# A minibinder for a Burkholderiaceae outer membrane lipoprotein

The target is an outer membrane lipoprotein from Burkholderiaceae, possibly a single domain of it.

Target sequence: MLYINWQPSRVCAVCATVILIAGCSTYQQHLANVFIGKNVDDVYARIGRPASVTQDSSDPTHPLKVQYWTNFHSNTQQDFVQTGSAYAGQVQVGQTAGGNGVAGMPILQNQYAPTGYYQTNTYRCSLTLKTDRSNTVVSASTEGPGCVDHLWWAEARNW

Starting design: DDYEELERRLRKILEDYLGKGNSDMETITIKVGDKEYPIPVRPKDYGNDVDKIIIYILQQLDRKIENQ

Computed backbone of the complex, before any changes:
Amino acid sequence: MLYINWQPSRVCAVCATVILIAGCSTYQQHLANVFIGKNVDDVYARIGRPASVTQDSSDPTHPLKVQYWTNFHSNTQQDFVQTGSAYAGQVQVGQTAGGNGVAGMPILQNQYAPTGYYQTNTYRCSLTLKTDRSNTVVSASTEGPGCVDHLWWAEARNW
Amino acid sequence: DDYEELERRLRKILEDYLGKGNSDMETITIKVGDKEYPIPVRPKDYGNDVDKIIIYILQQLDRKIENQ
Repeated sequence: MLYINWQPSRVCAVCATVILIAGCSTYQQHLANVFIGKNVDDVYARIGRPASVTQDSSDPTHPLKVQYWTNFHSNTQQDFVQTGSAYAGQVQVGQTAGGNGVAGMPILQNQYAPTGYYQTNTYRCSLTLKTDRSNTVVSASTEGPGCVDHLWWAEARNW
Repeated sequence: DDYEELERRLRKILEDYLGKGNSDMETITIKVGDKEYPIPVRPKDYGNDVDKIIIYILQQLDRKIENQ
């Protein structure tokens, strides 16, 4: 179920987006999965050459190259750390019943805005792609909390 | 795809919010399964750049999911 609660005259409002996400994968893993099925030369054009290339011969009939990228984009981000809430005024959410030509009274709801501070963080991202003999990417995995930023600007979502 | 829909909905919400001239603190809550992840963001801190704001939101969402 998806809904939004929005108040046009307020300074801050609670906005809810409800999307059912199947499985346990992260958004950054979703971005990396776009590389699967692509020729790795196209990956090089988007994110540069890997930091290392090794061999996975655990199945000798289907050997794979293991190609590894780390910190291939600078990722410094300000994070908001909420420590409280502050009163932010009232909004009308209804009206009491009127009668006999008399209008009802507004029903008001208190609004609260998050308060806190910003903390600048540097986020790491590591990407591992396995490629077959045809240079086709057959698997992708991400590590580190910064891969959304790293992969977003590589236009992975628009391939 | 749930993540493609999430990105589209975030973009529309932000474009509508910014289109009204708003750029102040807002909390966007994303529900994954039975869990809710509130993410406060102030769009003007990112120059009202919708892409930068979406990146921030989704990166914070990933962090919150992995810290469960």

The 68-residue binder sets two helices and two strands against the target. Helix 1 runs along the target's Ile19 to His30, strand 1 pairs with its backbone at Thr17, and strand 2 meets its Phe80 and Pro114. Helix 2 reaches from the target's Trp152 to its Asp79 and Tyr27.

All structures and binding effects here are computed by a prediction model, not measured. Each step modifies the working design, the best so far. Substituted residues are the binder's, and the partners they touch are the target's.

## Helix 1 and strand 1

Step 1 is Arg9→Leu, where arginine packs against Leu2 and Ile19. The variant shows essentially unchanged predicted binding and is not kept. Leucine touches Leu2 and Ile4, apparently trading one hydrophobic partner for another.

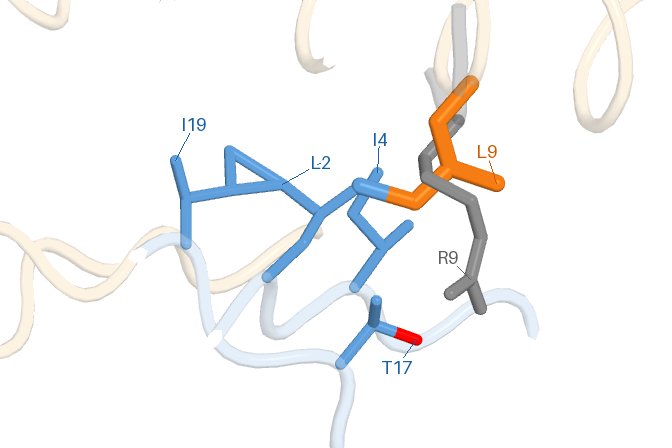
Arg9→Leu near target Leu2, Ile4 and Ile19, with the old side chain gray, the new one orange and target residues blue. Each close-up shows one of several predicted models, with close polar atoms joined by dashes; a bond that most other predictions lack is treated as absent in the text.

Step 2, Glu5→Asp, shortens a side chain that only grazes Ile19. This binder is predicted to bind about as strongly as the working design, which stays. Aspartate has no lasting contact, but there was probably little to lose.

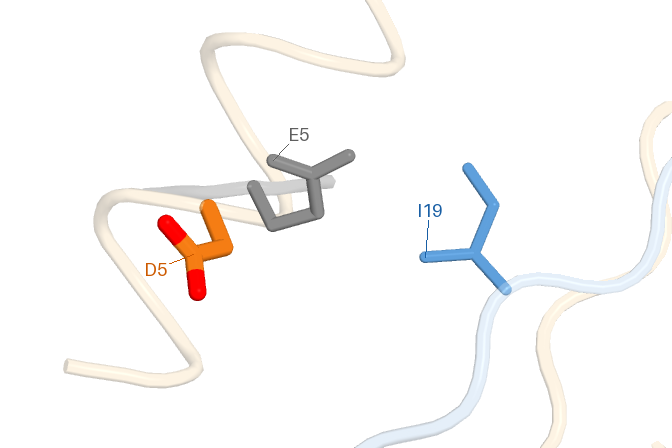
Glu5→Asp beside target Ile19.

Step 3 combines Asp2→Trp, Glu4→Ser and Ile28→Tyr. Asp2 packs against Leu20 and Ile21 and hydrogen-bonds to the Ala22 backbone, while Glu4 brushes His30 and Ile28 brushes Cys15 and Thr17. Neither the variant nor the working design is the better predicted binder, so nothing is adopted. The pose shifts, serine still brushes His30, and neither new ring finds a steady partner.

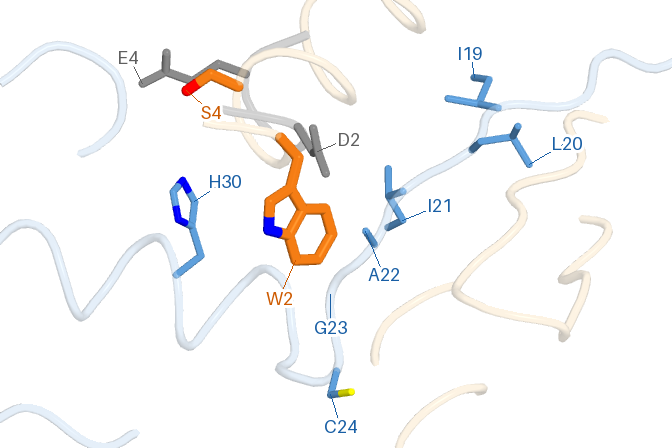
Asp2→Trp and Glu4→Ser near target Leu20, Ile21, Ala22 and His30.

Step 4 makes Glu26→Leu, Thr27→Phe and Ile55→Met. Glu26 lies against Trp6, Thr27 grazes Val14, Cys15 and Pro114, and Ile55 packs against Asp149, Trp152 and Trp153. Per the model, the set probably leaves affinity about the same, and it is dropped. Phenylalanine settles against Phe80, Gln82 and Pro114, but leucine merely skims Val14 and methionine retains only Trp152, so gains and losses may cancel.

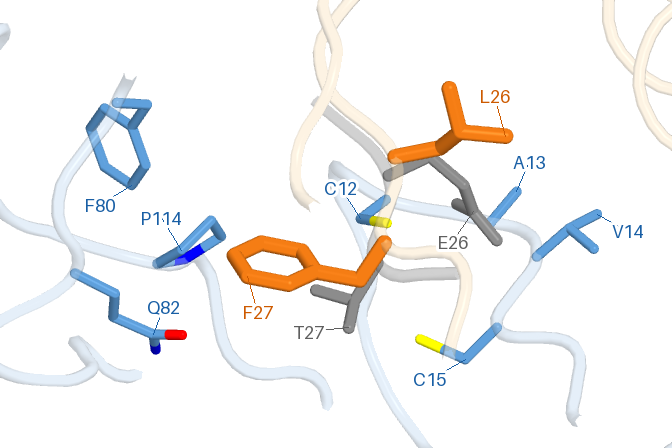
Thr27→Phe and Glu26→Leu near target Val14, Phe80, Gln82 and Pro114.

Step 5 is Glu7→Tyr. The glutamate hydrogen-bonds to Tyr27, packs against Trp152 and forms a salt bridge with Arg157. With this substitution, the modelled interaction is undermined, so Glu7 stays. The new tyrosine only grazes Tyr27. A neutral ring cannot replace the charge pairing, which likely contributes to the loss.

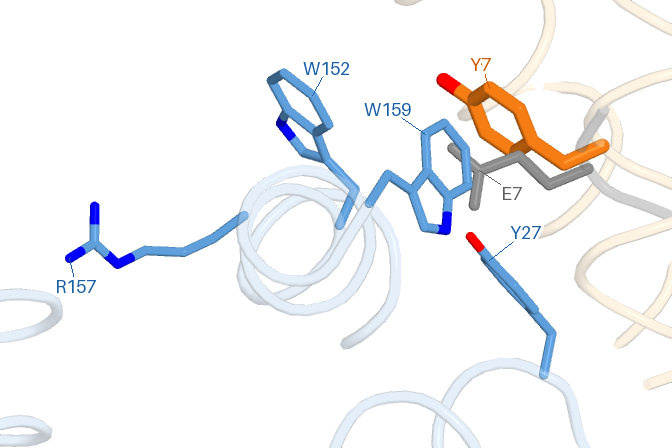
Glu7→Tyr among target Tyr27, Trp152 and Arg157.

Step 6, Lys20→Ile, alters a residue with no lasting target contact. The substitution spares predicted affinity without raising it and is not kept. Isoleucine also finds no partner, suggesting this position lies outside the interface.

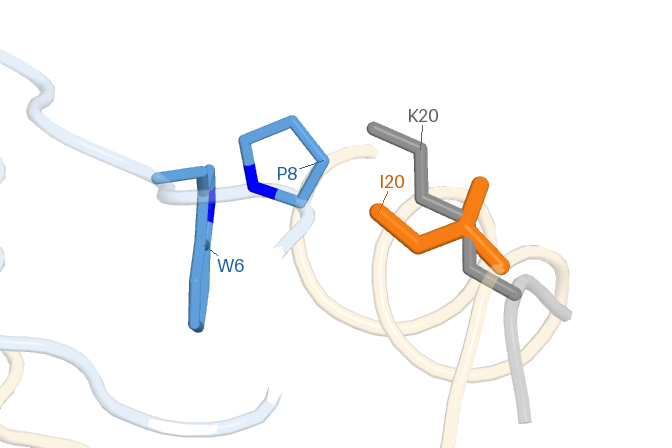
Lys20→Ile with target Trp6 and Pro8.

## Helix 2 and the surrounding contacts

Step 7 brings Tyr17→Val, Pro40→Ala and Leu58→Glu. Tyr17 rests on Trp6, Pro40 on Phe80 and Pro114, and Leu58 on Tyr27. The variant shows reduced predicted binding and is discarded. Valine loses Trp6, alanine keeps only Phe80, and glutamate stays against Tyr27. The binder's Arg63 also loses its bonds to Asp79 and Tyr123. Thinner packing or a charge beside an aromatic ring could each be responsible.

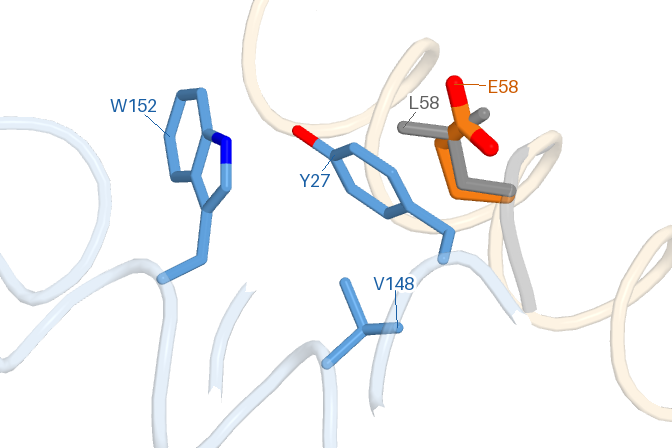
Leu58→Glu near target Tyr27, Val148 and Trp152.

Step 8 joins Arg9→Met, Lys52→Ala and Asp62→Leu. Arg9 packs against Leu2 and Ile19, and Lys52 grazes Trp153. Asp62 lies against Thr26 and Tyr27 and hydrogen-bonds to the backbone of Tyr27 and Gln28. This binder is predicted to bind far more weakly than the working design and is dropped. The model cannot place it reliably, so no new contacts can be read. Losing Asp62 is a plausible cause, since a leucine side chain cannot accept hydrogen bonds, but it is not tested alone.

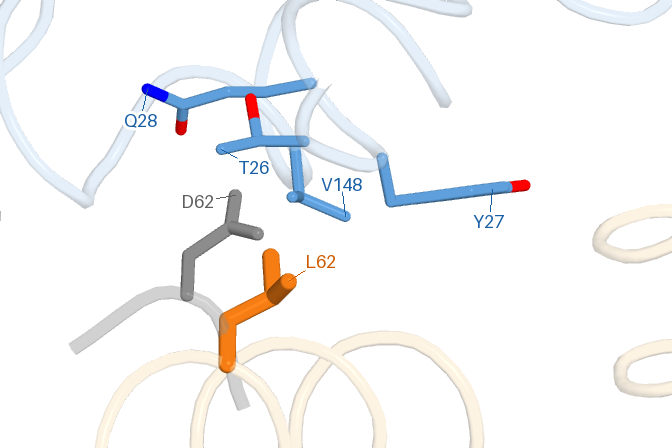
Asp62→Leu with target Thr26, Tyr27 and Gln28.

Step 9 makes Tyr3→Phe, Met25→Ile and Arg63→Leu. Tyr3 nestles among Ile21, Ser25, Thr26, Tyr27 and His30, bonding to the Ser25 backbone. Met25 touches Phe80 and Pro114, while Arg63 pairs with Asp79, bonds to Tyr123 and touches Pro145. Of the two designs, neither is predicted to bind better, and the working design stands. Phenylalanine keeps most of the packing without the hydrogen bond, isoleucine loses contact, and leucine retains only Pro145. The contacts do not explain why these losses cost so little.

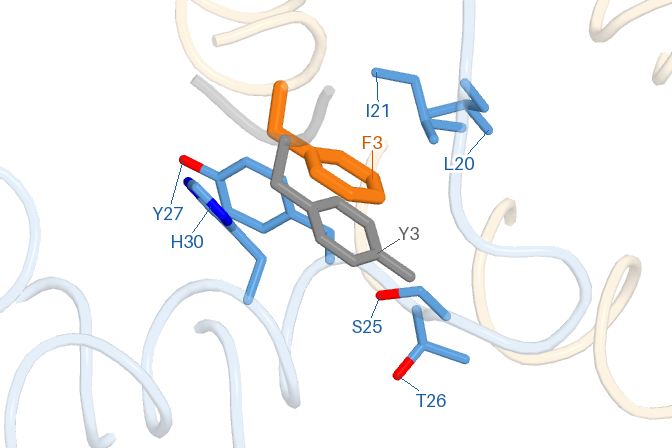
Tyr3→Phe among target Ser25, Thr26, Tyr27 and His30.

Step 10 is Asp51→Gln, at a residue resting on Trp152. Per the model, it probably lowers affinity, so Asp51 stays. Glutamine still touches Trp152, but the binder's Glu7 loses that ring and its salt bridge to Arg157, and the binder's Glu4 and Glu7 now sit near the target's like-charged Glu155. The cost therefore seems indirect.

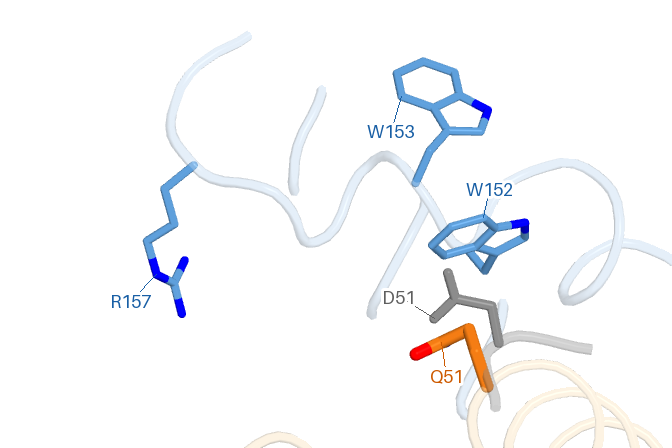
Asp51→Gln near target Trp152, Trp153 and Arg157.

Step 11 combines Lys31→Trp, Leu58→Gln and Gln59→Ile. Lys31 touches Val18 and Leu58 touches Tyr27. Gln59 hydrogen-bonds to Gln77 and the Asp149 backbone while packing against Pro145, Gly146 and Val148. Together they undermine the modelled interaction and are discarded. Tryptophan makes only glancing contacts, glutamine stays on Tyr27, and isoleucine packs against Tyr123 and Val148 without hydrogen bonds. The pose shifts and the binder's Glu7 loses its bond to Tyr27, so no single substitution can be blamed.

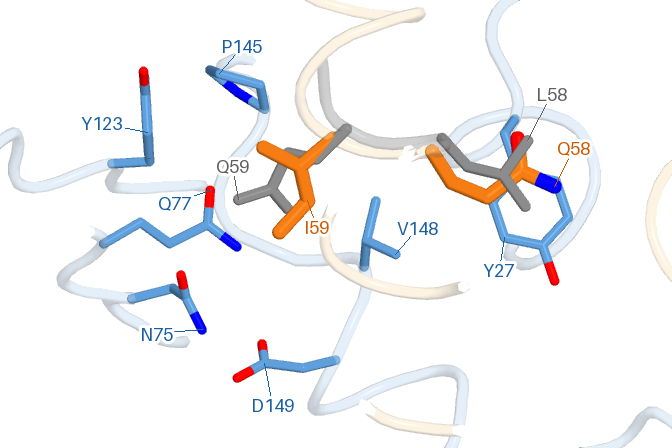
Gln59→Ile and Leu58→Gln near target Tyr27, Gln77, Tyr123 and Val148.

Step 12 is Leu58→Phe, where leucine packs against Tyr27. The substitution boosts predicted affinity, and the variant becomes the working design. Phenylalanine keeps Tyr27 and also reaches Val148 and Trp152. The larger ring probably fills this hydrophobic site more completely, consistent with the weaker predictions for both variants carrying a polar residue here.

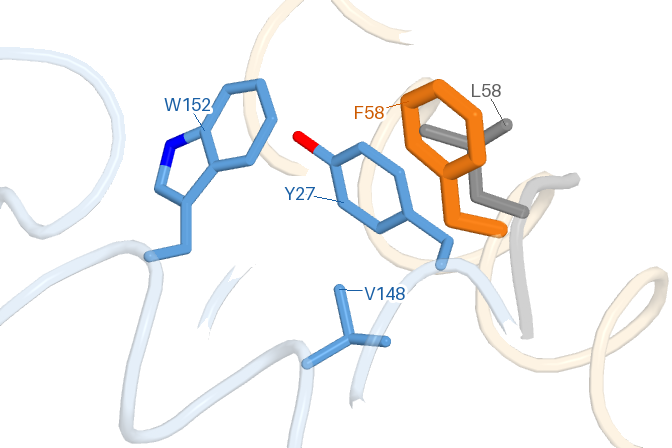
Leu58→Phe among target Tyr27, Val148 and Trp152.

## The target's N-terminal stretch and the face around its Asp79

Step 13 is Ile13→Leu. In the working design, isoleucine just brushes Val14 and Cys15. The variant shows about the same predicted binding and is not kept. The pose shifts and leucine meets Leu2 and Ile4, contacts that seem to add little.

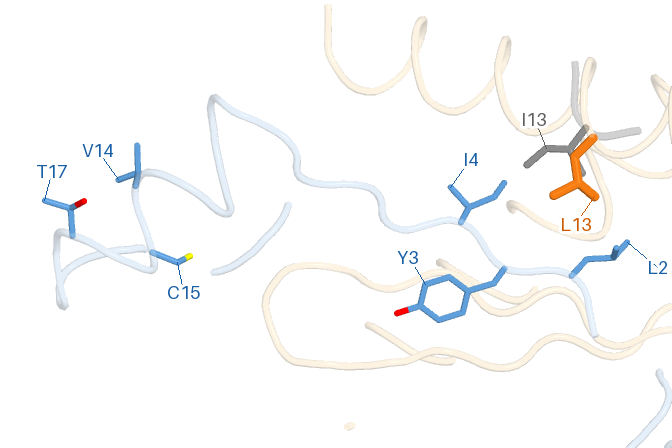
Ile13→Leu near target Leu2, Ile4, Val14 and Cys15.

Step 14 makes Glu26→Ile, Pro40→His and Gln60→Arg. Glu26 now grazes Cys12, Ala13 and Val14, Pro40 rests on Phe80, and Gln60 hydrogen-bonds to Asp79 and Tyr123. This binder is predicted to bind more strongly than the working design and replaces it.

Isoleucine packs against Cys15. Histidine lies against Phe80, Gln82 and Pro114 and hydrogen-bonds to Gln82. Arginine bonds to the Phe80 backbone and forms a salt bridge with Asp79, which the binder's Arg63 gives up. Fuller packing and new polar contacts could both help, but the credit cannot be divided.

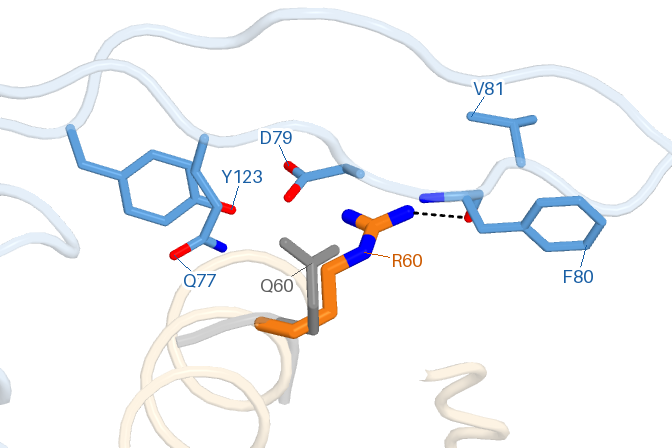
Gln60→Arg near target Asp79, Phe80 and Tyr123.

Step 15 is Gln59→Thr. The glutamine bonds to Gln77 and the Asp149 backbone and touches Tyr123, Gly146 and Val148. Neither design is the better predicted binder, so Gln59 stays. Threonine packs against Gln77 and Tyr123 without those bonds, while the binder's Tyr46 and Tyr56 gain bonds to the Gln78 backbone, perhaps compensating.

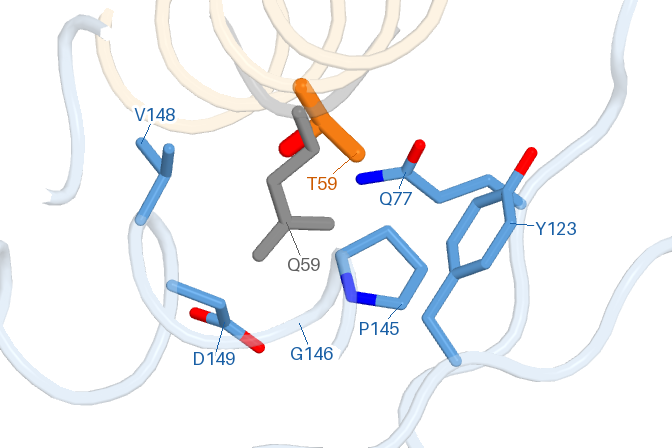
Gln59→Thr near target Gln77, Tyr123, Val148 and Asp149.

Step 16, Tyr56→Phe, removes the hydroxyl from a ring resting on Gln77. Per the model, this probably does not alter affinity, and it is not adopted. Phenylalanine keeps the contact, so the ring appears sufficient.

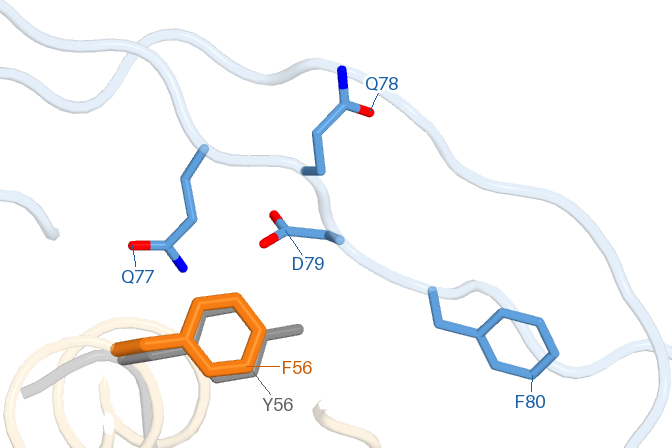
Tyr56→Phe near target Gln77, Asp79 and Phe80.

## What this target wants from a binder

The best design carries Leu58→Phe, Glu26→Ile, Pro40→His and Gln60→Arg. It has a confidently modelled interface and is predicted to bind far better than the starting design.

Final design: DDYEELERRLRKILEDYLGKGNSDMITITIKVGDKEYPIHVRPKDYGNDVDKIIIYIFQRLDRKIENQ

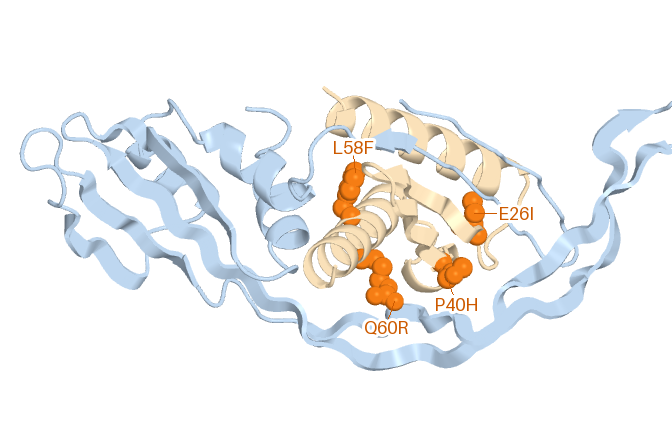
The whole final complex, with the target pale blue, the binder pale orange and side chains that differ from the start as orange spheres.

The predictions favor a large hydrophobic ring at binder position 58, against the target's Tyr27 and Val148. They favor keeping the binder's Glu7, paired with the target's Arg157, and its short, acidic Asp51 beside the target's Trp152. As a group, they favor binder Ile26 against target Cys15, binder His40 against target Phe80 and Gln82, and binder Arg60 paired with target Asp79.

The binder's Tyr3 ring and the backbone pairing of strand 1 also carry the modelled interface, while binder positions 5, 9, 13, 20, 56 and 59 each tolerate a single substitution without gain. The predictions argue against tyrosine at 7 and glutamine at 51. On less direct evidence, they also discourage polar residues at 58 and removing the binder's Asp62, which anchors the target's backbone at Tyr27 and Gln28.